The binder in this run, a nanobody, covered a patch of helices and loops on a globin from Arcobacteraceae. It was a surface rich in aromatic side chains, with polar and charged residues among them.

Target sequence: MDYKISKTTFGEKPHFELPKPLFYKELGEKGLVELFNKFYDLLVESDISNFFPQDEKELAKVKAHNVKFFIEACGGPKYYSEEVGHFDMMKAHEPFSITEKARTEWLGCMQEVLKDVKISEEAKKSFWEYLEKFSKHTVNVDTGIKLPEDIVKV

Starting nanobody: QVQLQESGGGLVQPGGSLRLSCAASGFTFSDYYMYWVRQAPGEGREWVSVINRDGGRTYYADSVKGRFTIARDNVKNTLYLLMDSLKSDDTAVYYCAAQKYPNIFPPGLLHWGQGTQVTVSS

The two are predicted to dock like this:
């Protein structure tokens, strides 16, 4: 089970497909919630832990909020867009310094929690390819040019 | 707890100007990225502008570039939106919002104010 992570070329916006409906069909809403609970528990212990709250109550709110995005992306109820509207995801990241190292650590944590999920390889591959390509859109720092207080080192 | 209170909204004619303010309390204001977001009747929320922690970097939606200016005063714990050359399609409830953590993907949880109504009408 090989989860590919290809290096982001600064400024690239690769085309991506949403996860196939079979991912949400096999995992379900409850399964997605459980997956993301484990994922964020791993993230707060990772090299990018400073991107997330350490307080358990704040983290629970972040988990509940963020999973709505992925439930919708995977073909579930439209919880996220009904709350957020036409919020441009890429522009929302512009004030934060997101490096390729941070993307790679985030993907690494997701890879670890996906390995234990008991769904088809086709479903896992579909979700992984979506995350791997779409996360490249969030990288907004050329690793040769560092911004002062907004740089996050991995 | 994060507390945000907007003010300065009102009725203005097309081409007019307004200054919105957002008073912040209950947190270390200078640790947060601050946003203006608007919501027109029957529509979802639309990102308007964002400013980083020290005010050194600002970003604007294409629809407001050149007309709106975001600013912050970290001594007074206040966020501003200076709106010039207002148009009828700028009519909306304007919210300030605060975010400490980037979250990477999707964007992090925002803390919202109560909103202030801006109406641009002749």
């Amino acid at each position: 089970m090989d989860y590919k992570i290809s290096k982001t070329t600064f400024g690239e916006k690769p085309h991506f497909e949403l996860p196939k409906p079979l991912f949400y069909k096999e995992l379900g809403e409850k399964g997605l919630v459980e997956l993301f609970n484990k994922f964020y528990d791993l993230l707060v212990e990772s090299d990018i832990s400073n991107f997330f709250p350490q307080d358990e109550k704040e983290l629970a709110k972040v988990k509940a909020h963020n999973v709505k995005f992925f439930i919708e992306a995977c073909g579930g109820p439209k919880y996220y867009s009904e709350e957020v509207g036409h919020f441009d995801m890429m522009k929302a990241h512009e004030p934060f310094s997101i490096t390729e190292k941070a993307r790679t650590e985030w993907l690494g944590c997701m890879q670890e929690v996906l390995k234990d999920v008991k769904i088809s390889e086709e479903a896992k591959k579909s979700f992984w390819e979506y995350l791997e390509k779409f996360s490249k859109h969030t990288v907004n720092v050329d690793t040769g040019i560092k911004l002062p207080e907004d740089i996050v080192k991995v | 707890q994060v507390q945000l209170q907007e003010s300065g909204g009102g009725l203005v004619q097309p081409g007019g100007s307004l200054r919105l303010s957002c008073a912040a309390s209950g947190f270390t204001f200078s640790d947060y990225y601050m946003y203006w977001v608007r919501q027109a009747p029957g529509e979802g929320r639309e990102w308007v502008s964002v400013i980083n922690r020290d005010g050194g970097r600002t970003y604007y939606a294409d629809s407001v570039k050149g007309r709106f200016t975001i600013a912050r005063d970290n001594v007074k714990n206040t966020l501003y939106l200076l709106m010039d050359s207002l148009k009828s399609d700028d009519t909306a409830v304007y919210y300030c919002a605060a975010q400490k953590y980037p979250n990477i993907f999707p964007p992090g949880l925002l803390h919202w104010g109560q909103g202030t109504q801006v109406t641009v009408s002749s």

At the start, the binder's CDR3 lay against target residues including Phe51, Phe52, Asn66, Phe69, Phe70 and Trp106, while CDR1 and CDR2 met the target loop around Pro95. Numbering is sequential along each chain and follows no antibody scheme. All structures and binding outcomes here were computed, with nothing measured in the lab. Each trial altered the best design so far, the incumbent, and was compared with it.

## Trial 1: position 110

The Leu110 to Phe variant of the binder kept about the same predicted affinity. Leucine had only grazed target Phe87, whereas the new ring rested against it. Elsewhere, binder Phe105 lost touch with target Leu131, which may have offset the gain. The starting design remained the incumbent.

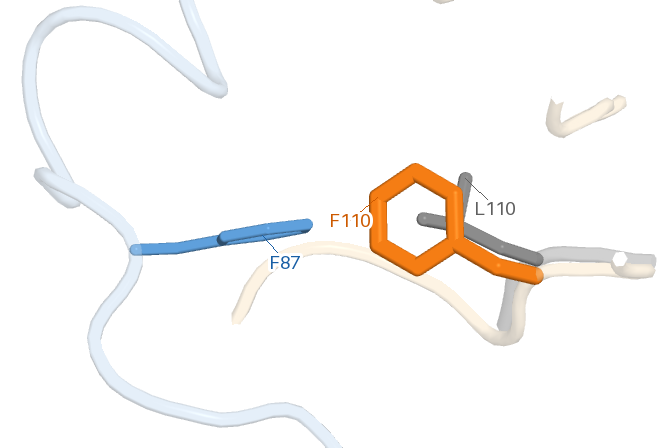
Binder Leu110 to Phe beside target Phe87, with the old side chain gray, the new one orange and the target blue. The close-ups each come from a single predicted structure, whose polar contacts are dashed; the text counts only contacts that most of the models share.

## Trial 2: positions 53, 104 and 106

The binder bearing Arg53 to Thr, Ile104 to Ser and Pro106 to Gly was predicted to stick about as well as the incumbent, and was not kept. Serine held on to target Phe51 but let go of Ile98 and Trp106. Glycine traded packing on target Asn66, Phe69 and Phe70 for a backbone hydrogen bond to His93. Position 53 had little contact either way. A new hydrogen bond from binder Asn103 to target Tyr40 may have helped compensate.

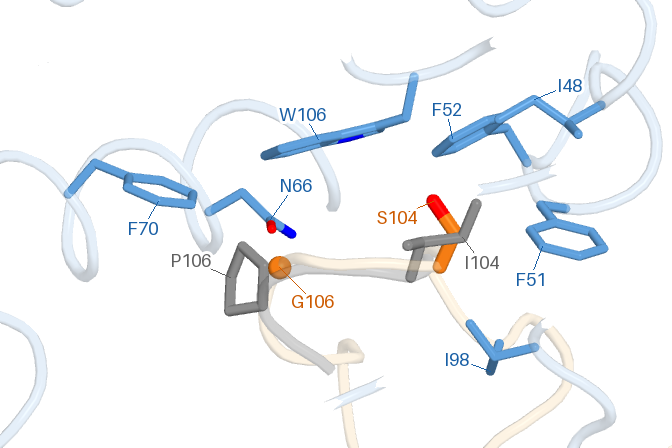
Binder Ile104 to Ser and Pro106 to Gly near target Phe51, Asn66, Phe70 and Trp106.

## Trial 3: position 102

Once Pro102 was changed to Glu, the nanobody became a weaker binder in the prediction. Glutamate still touched target Phe51 and Phe96, but hydrogen bonds from binder Asn103 to target Phe51 and from binder Asn52 to target Asp150 disappeared. A charge probably suited these nonpolar rings less well than a rigid proline, which stayed.

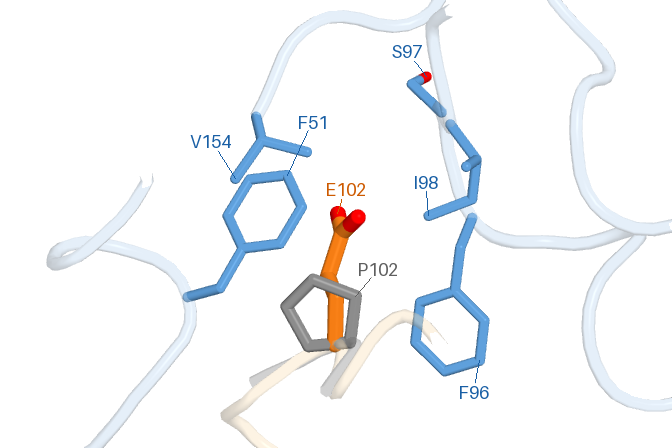
Binder Pro102 to Glu near target Phe51, Phe96 and Ile98.

## Trial 4: position 103

The Asn103 to Leu variant roughly retained its computed affinity. Leucine preserved the backbone bond to target Phe51 and the contact with Phe52, while exchanging a hydrogen bond to Asn66 for packing against Val62. The polar and hydrophobic options apparently balanced out, and the incumbent stood.

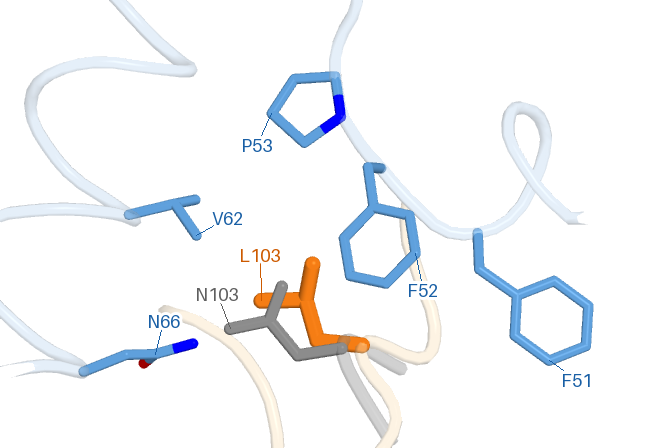
Binder Asn103 to Leu near target Phe52, Val62 and Asn66.

## Trial 5: positions 54, 106 and 107

With Asp54 to Asn, Pro106 to Lys and Pro107 to His, the binder was expected to hold the target about as well as the incumbent. Asn54 removed a negative charge near target Glu149. In a shifted pose, lysine formed a salt bridge with target Asp88, and position 107 left target Met89, Ala92 and His93 to hydrogen bond with Tyr40, Asn66 and Trp106. Backbone bonds to target Phe51 and His93 were lost, perhaps cancelling the benefit. None of these changes was kept.

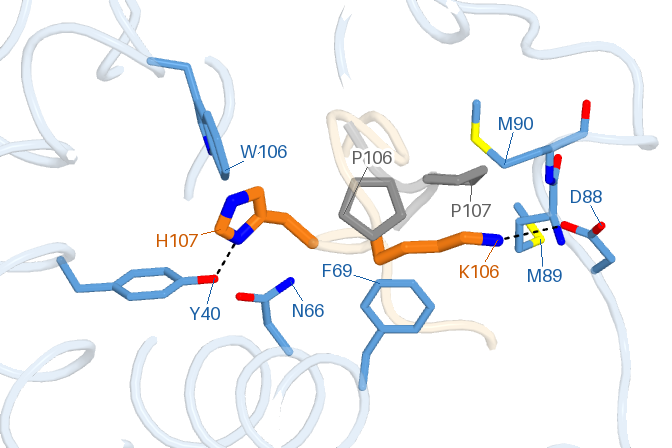
Binder Pro106 to Lys and Pro107 to His near target Tyr40, Asn66 and Asp88, with the old binder laid onto the new pose.

## Trial 6: position 109

Once Leu109 to Tyr was introduced, predicted binding became tighter, making this the new incumbent. Leucine had lain against target Lys61 and His65, and tyrosine lay against Val62 and His65, where a flat ring may have fitted the helix better. The pose shifted, bringing binder Arg45 onto target Phe87, and binder Trp47 and Tyr59 onto target His93. Those contacts had also appeared in trial 5, so they were probably not the whole explanation.

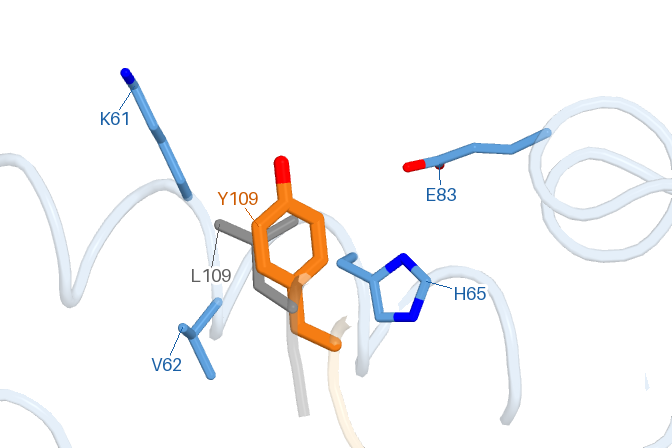
Binder Leu109 to Tyr near target Lys61, Val62 and His65.

## Trial 7: positions 53, 54 and 106

The variant combining Arg53 to Gly, Asp54 to Asn and Pro106 to Met lost predicted affinity and was dropped. In the incumbent's pose, Arg53 made a salt bridge with target Asp150, which glycine could not replace. Methionine reached target Tyr40 and Trp106 but left Phe69, and position 54 had no stable partner before or after. Either the missing bridge or the loss of proline's stiffness could have been responsible.

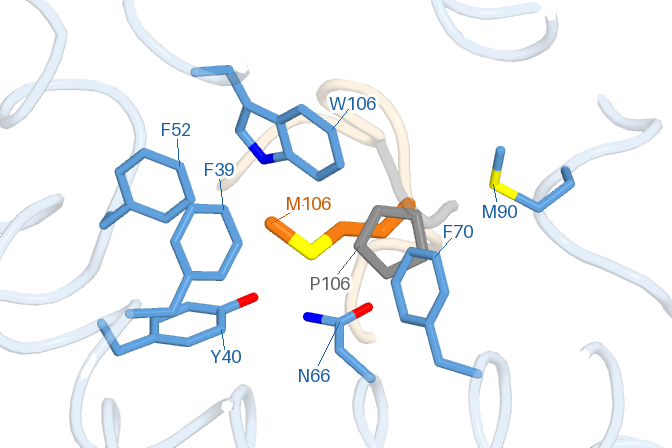
Binder Pro106 to Met near target Tyr40, Asn66, Phe70 and Trp106.

## Trial 8: positions 33, 103 and 109

The binder bearing Tyr33 to Asn, Asn103 to Pro and Tyr109 to Leu was predicted to stick far worse than the incumbent. Previously, Tyr33 had engaged target Pro95, Phe96 and Asp150, binder Asn103 had bonded to target Glu94, and binder Tyr109 had covered target Val62 and His65. The variant could not be placed reliably on the target, so its contacts offered no explanation. It was discarded.

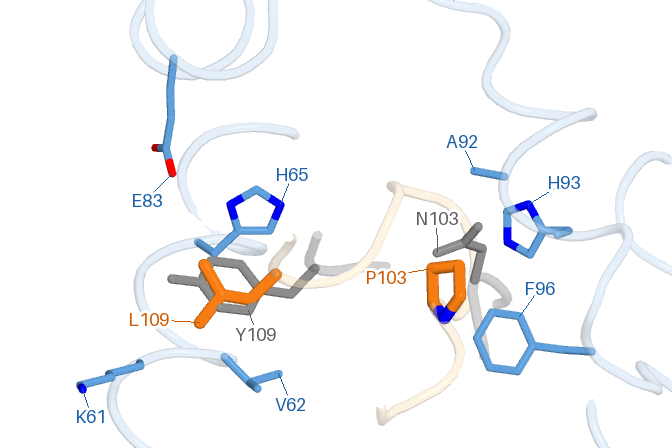
Binder Asn103 to Pro and Tyr109 to Leu, shown with target Val62, His65, His93 and Phe96.

## Trial 9: position 103

Once Asn103 became Asp, modelled binding weakened. The pose moved, and the residue left target Glu94 to hydrogen bond with Tyr40, Asn66 and the Phe51 backbone. Meanwhile binder Tyr33, Arg45 and Trp47 lost their respective contacts with target Asp150, Phe87 and His93. The local gain seemed to cost too much elsewhere, and asparagine stayed.

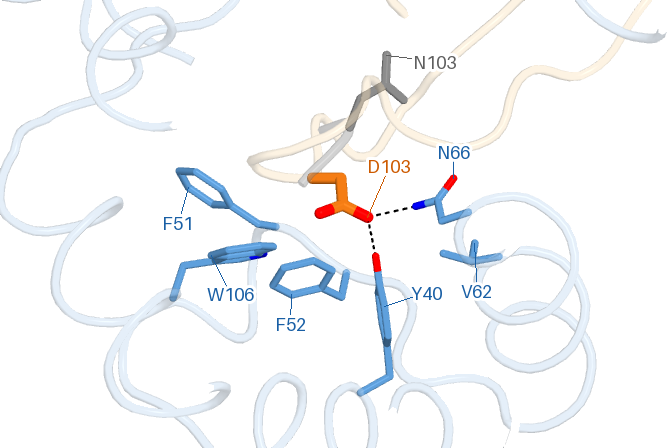
Binder Asn103 to Asp near target Tyr40, Phe51 and Asn66, with the old binder laid onto the new pose.

## Trial 10: positions 33, 102 and 103

The Tyr33 to Phe, Pro102 to Asn and Asn103 to Leu variant lost computed affinity and was set aside. Without its hydroxyl, position 33 no longer bonded to target Asp150. Position 102 lost target Phe51, and position 103 swapped target Glu94 for Phe51, Phe52 and Val62 as the pose shifted. No single change could be blamed.

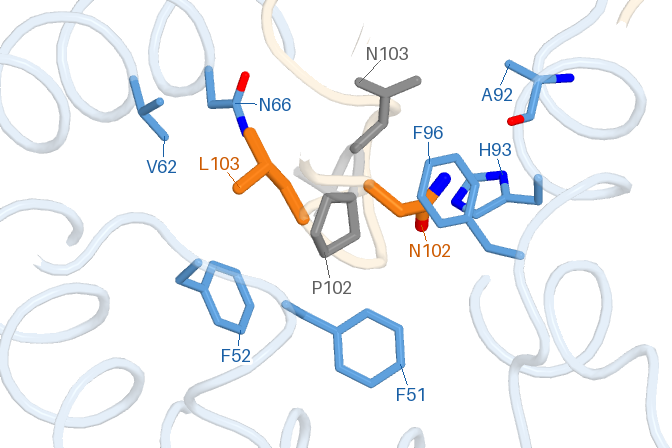
Binder Pro102 to Asn and Asn103 to Leu near target Phe51, Phe52 and Phe96, with the old binder laid onto the new pose.

## Trial 11: position 105

The binder bearing Phe105 to Val was predicted to stick better than the incumbent, and valine was carried forward with Tyr109. Phenylalanine had sat against target Arg103, Trp106, Ser135 and Thr138. Valine kept target Trp106 and Ser135 and reached Phe69, Phe70 and Phe134. In this pose, a compact hydrophobic side chain may have settled among those rings more easily.

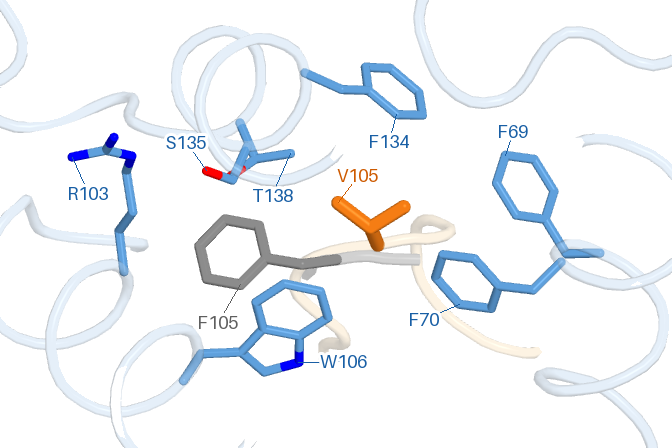
Binder Phe105 to Val near target Phe69, Phe70, Trp106 and Phe134.

## Trial 12: position 103

Once Asn103 to Asp was introduced into this incumbent, predicted binding grew weaker. Asparagine had only brushed its neighbors, whereas aspartate hydrogen bonded to target Tyr40, Asn66 and Trp106. However, binder Trp47 lost its hold on target Lys91 and His93, and binder Tyr59 also left that histidine. These losses may have outweighed the new bonds, and the change was dropped.

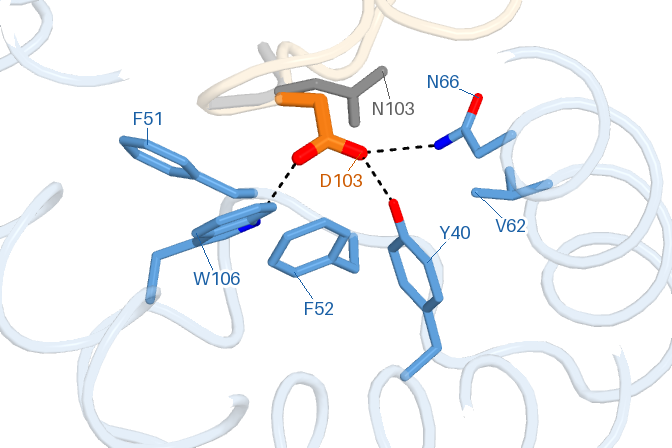
Binder Asn103 to Asp near target Tyr40, Asn66 and Trp106.

## Trial 13: position 104

The Ile104 to Leu variant lost predicted affinity, so isoleucine stayed. Both isomers touched target Phe51 and Trp106, but leucine exchanged Ser135 for Ile98 and added a backbone bond to His93. Binder Trp47 and Tyr59 lost the same contacts as in trial 12, suggesting that side chain shape in CDR3 affected how the rest of the nanobody sat.

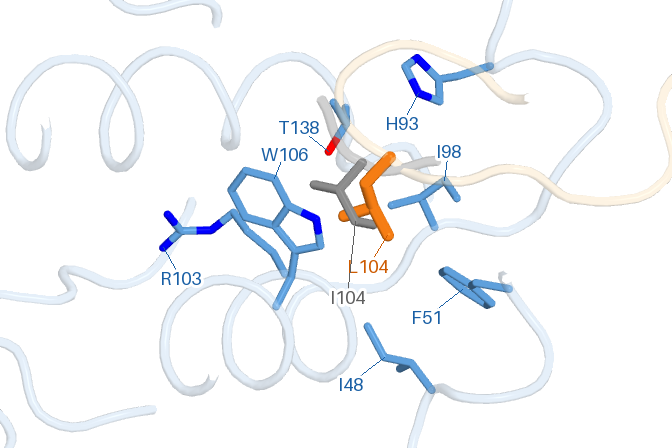
Binder Ile104 to Leu near target Phe51, His93, Ile98 and Trp106.

## Trial 14: position 99

The binder bearing Gln99 to Leu was expected to stick far worse than the incumbent, and was not kept. Leucine retained target Phe96 and added His93, which looked harmless locally. But the pose shifted, and binder Trp47 lost contacts with target Lys91, Ala92 and His93. That may have contributed, though the contacts did not clearly explain so large a drop.

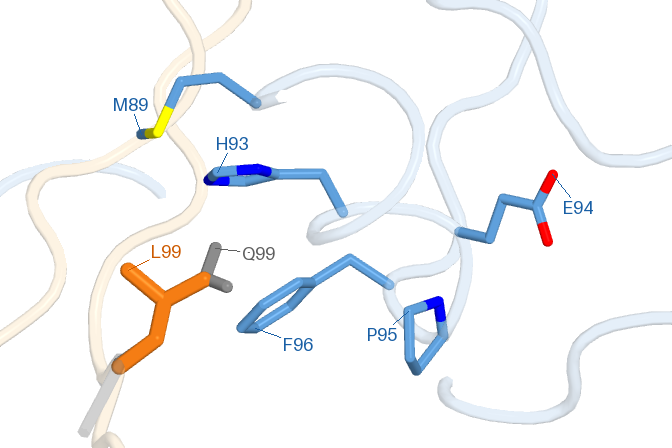
Binder Gln99 to Leu near target His93 and Phe96.

## Trial 15: positions 33, 99 and 103

Once Tyr33 to Asn, Gln99 to Leu and Asn103 to Asp were introduced together, predicted binding became far tighter, and all three entered the incumbent. Asn33 kept target Pro95 and Phe96 while giving up tyrosine's hydrogen bond to Glu149, and position 99 stayed on target Phe96. Binder Asp103 turned a glancing contact into hydrogen bonds with target Tyr40 and Asn66, plus backbone bonds to Phe51 and His93. Binder Tyr35 and Trp47 gained hydrogen bonds to the target backbone at Ala92 and Asp88, respectively.

Leu99 and Asp103 had each done harm alone on the same incumbent. Perhaps the smaller residue at 33 made room for them, but that change was never tested alone, so the credit belonged to the combination.

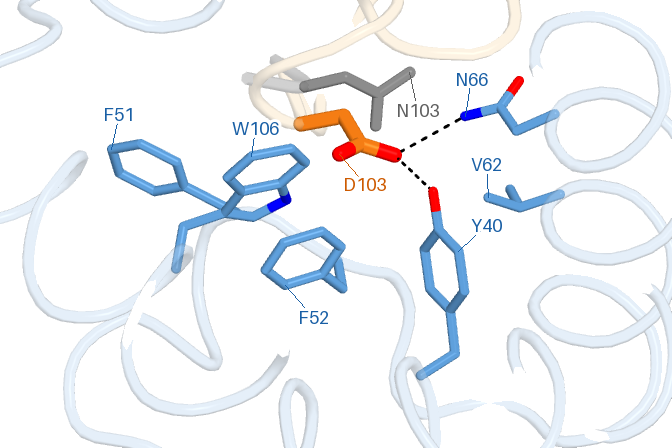
Binder Asn103 to Asp near target Tyr40, Phe51, Phe52 and Asn66.

## Trial 16: position 102

The Pro102 to Asp variant lost modelled affinity and was rejected. Proline had nestled against target Phe51, Phe96 and Ile98. Aspartate hydrogen bonded to target His93 and the Phe51 backbone but kept only Phe96 from that packing, and binder Asp103 lost its own bond to target Phe51. As in trial 3, an acid seemed a poor match for this hydrophobic spot.

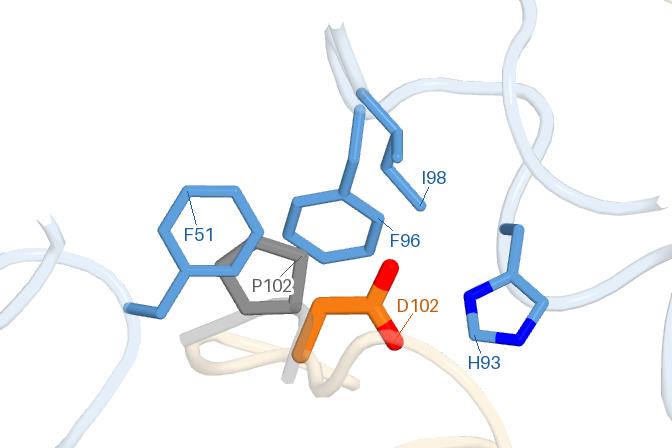
Binder Pro102 to Asp near target Phe51, His93, Phe96 and Ile98.

## Trial 17: position 101

The binder bearing Tyr101 to His was predicted to hold on far worse than the incumbent, so tyrosine stayed. Both rings touched target Phe51, Phe52 and Pro53, leaving the drop unexplained by direct partners. Next door, binder Pro102 and Asp103 lost their backbone bonds to target His93 and Phe51, respectively. The larger ring may have braced this stretch of CDR3.

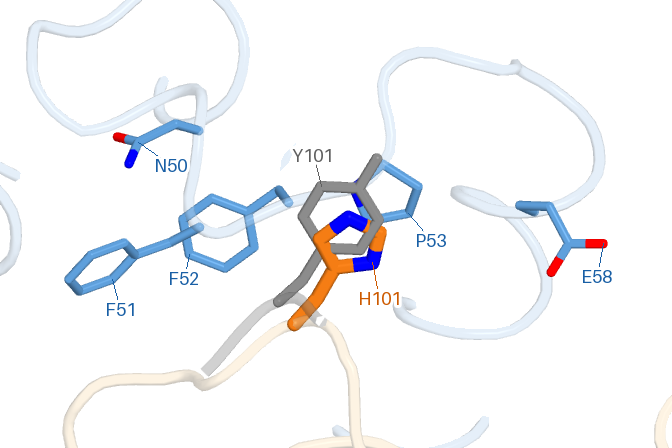
Binder Tyr101 to His near target Phe51, Phe52 and Pro53.

## Trial 18: position 103

Once Asp103 was changed to Thr, computed binding became weaker. Threonine kept target Phe51, Phe52 and Asn66 and added a backbone bond to Trp106, but lacked aspartate's contacts with Tyr40 and His93. Its shorter side chain probably could not bridge target Tyr40 and Asn66 as the carboxylate had. Aspartate was retained.

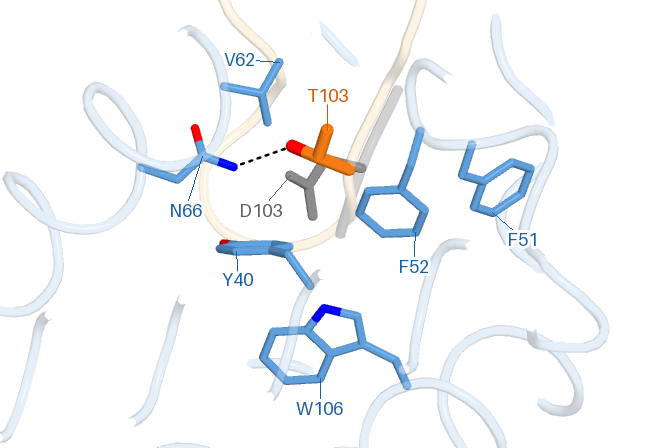
Binder Asp103 to Thr near target Tyr40, Phe52 and Asn66.

## The best design and what the target favored

The best design came from trial 15 and was predicted to bind far better than the start, with a confidently modelled interface. It carried Tyr33 to Asn, Gln99 to Leu, Asn103 to Asp, Phe105 to Val and Leu109 to Tyr.

Final sequence: QVQLQESGGGLVQPGGSLRLSCAASGFTFSDYNMYWVRQAPGEGREWVSVINRDGGRTYYADSVKGRFTIARDNVKNTLYLLMDSLKSDDTAVYYCAALKYPDIVPPGYLHWGQGTQVTVSS

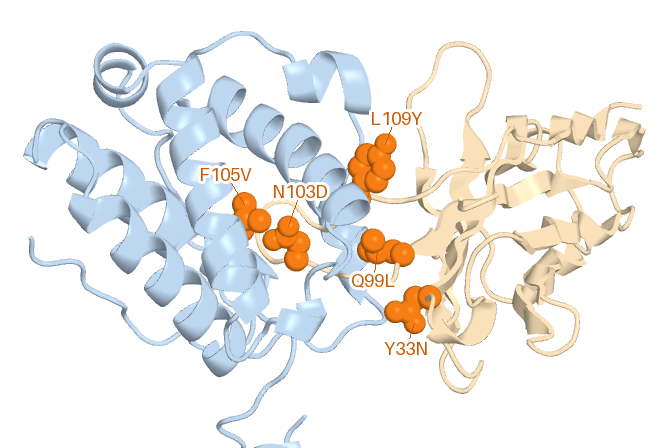
The whole final complex, with the target pale blue, the binder pale orange and the side chains that differ from the start as orange spheres.

The predictions favored a largely hydrophobic CDR3 fitted to the target's aromatic residues. That meant a large ring at binder position 101, proline at 102 against target Phe51 and Phe96, isoleucine over leucine at 104, a compact valine at 105, and tyrosine at 109 against target His65. Binder Pro106 and Pro107 added packing, although some early combinations replaced them without penalty. Outside CDR3, binder Tyr35, Val37, Arg45, Trp47 and Tyr59 supported the interface along the target stretch from Val84 to Pro95.

The favored polar anchor was binder Asp103, bonded to target Tyr40 and Asn66, but it paid off only alongside binder Asn33 and Leu99. The changes to avoid, by these predictions, were an acid at 102, histidine at 101, and Leu99 or Asp103 without their partners. New hydrogen bonds in CDR3 were no guarantee of better predicted binding, and had to be weighed against the contacts lost across the rest of the nanobody.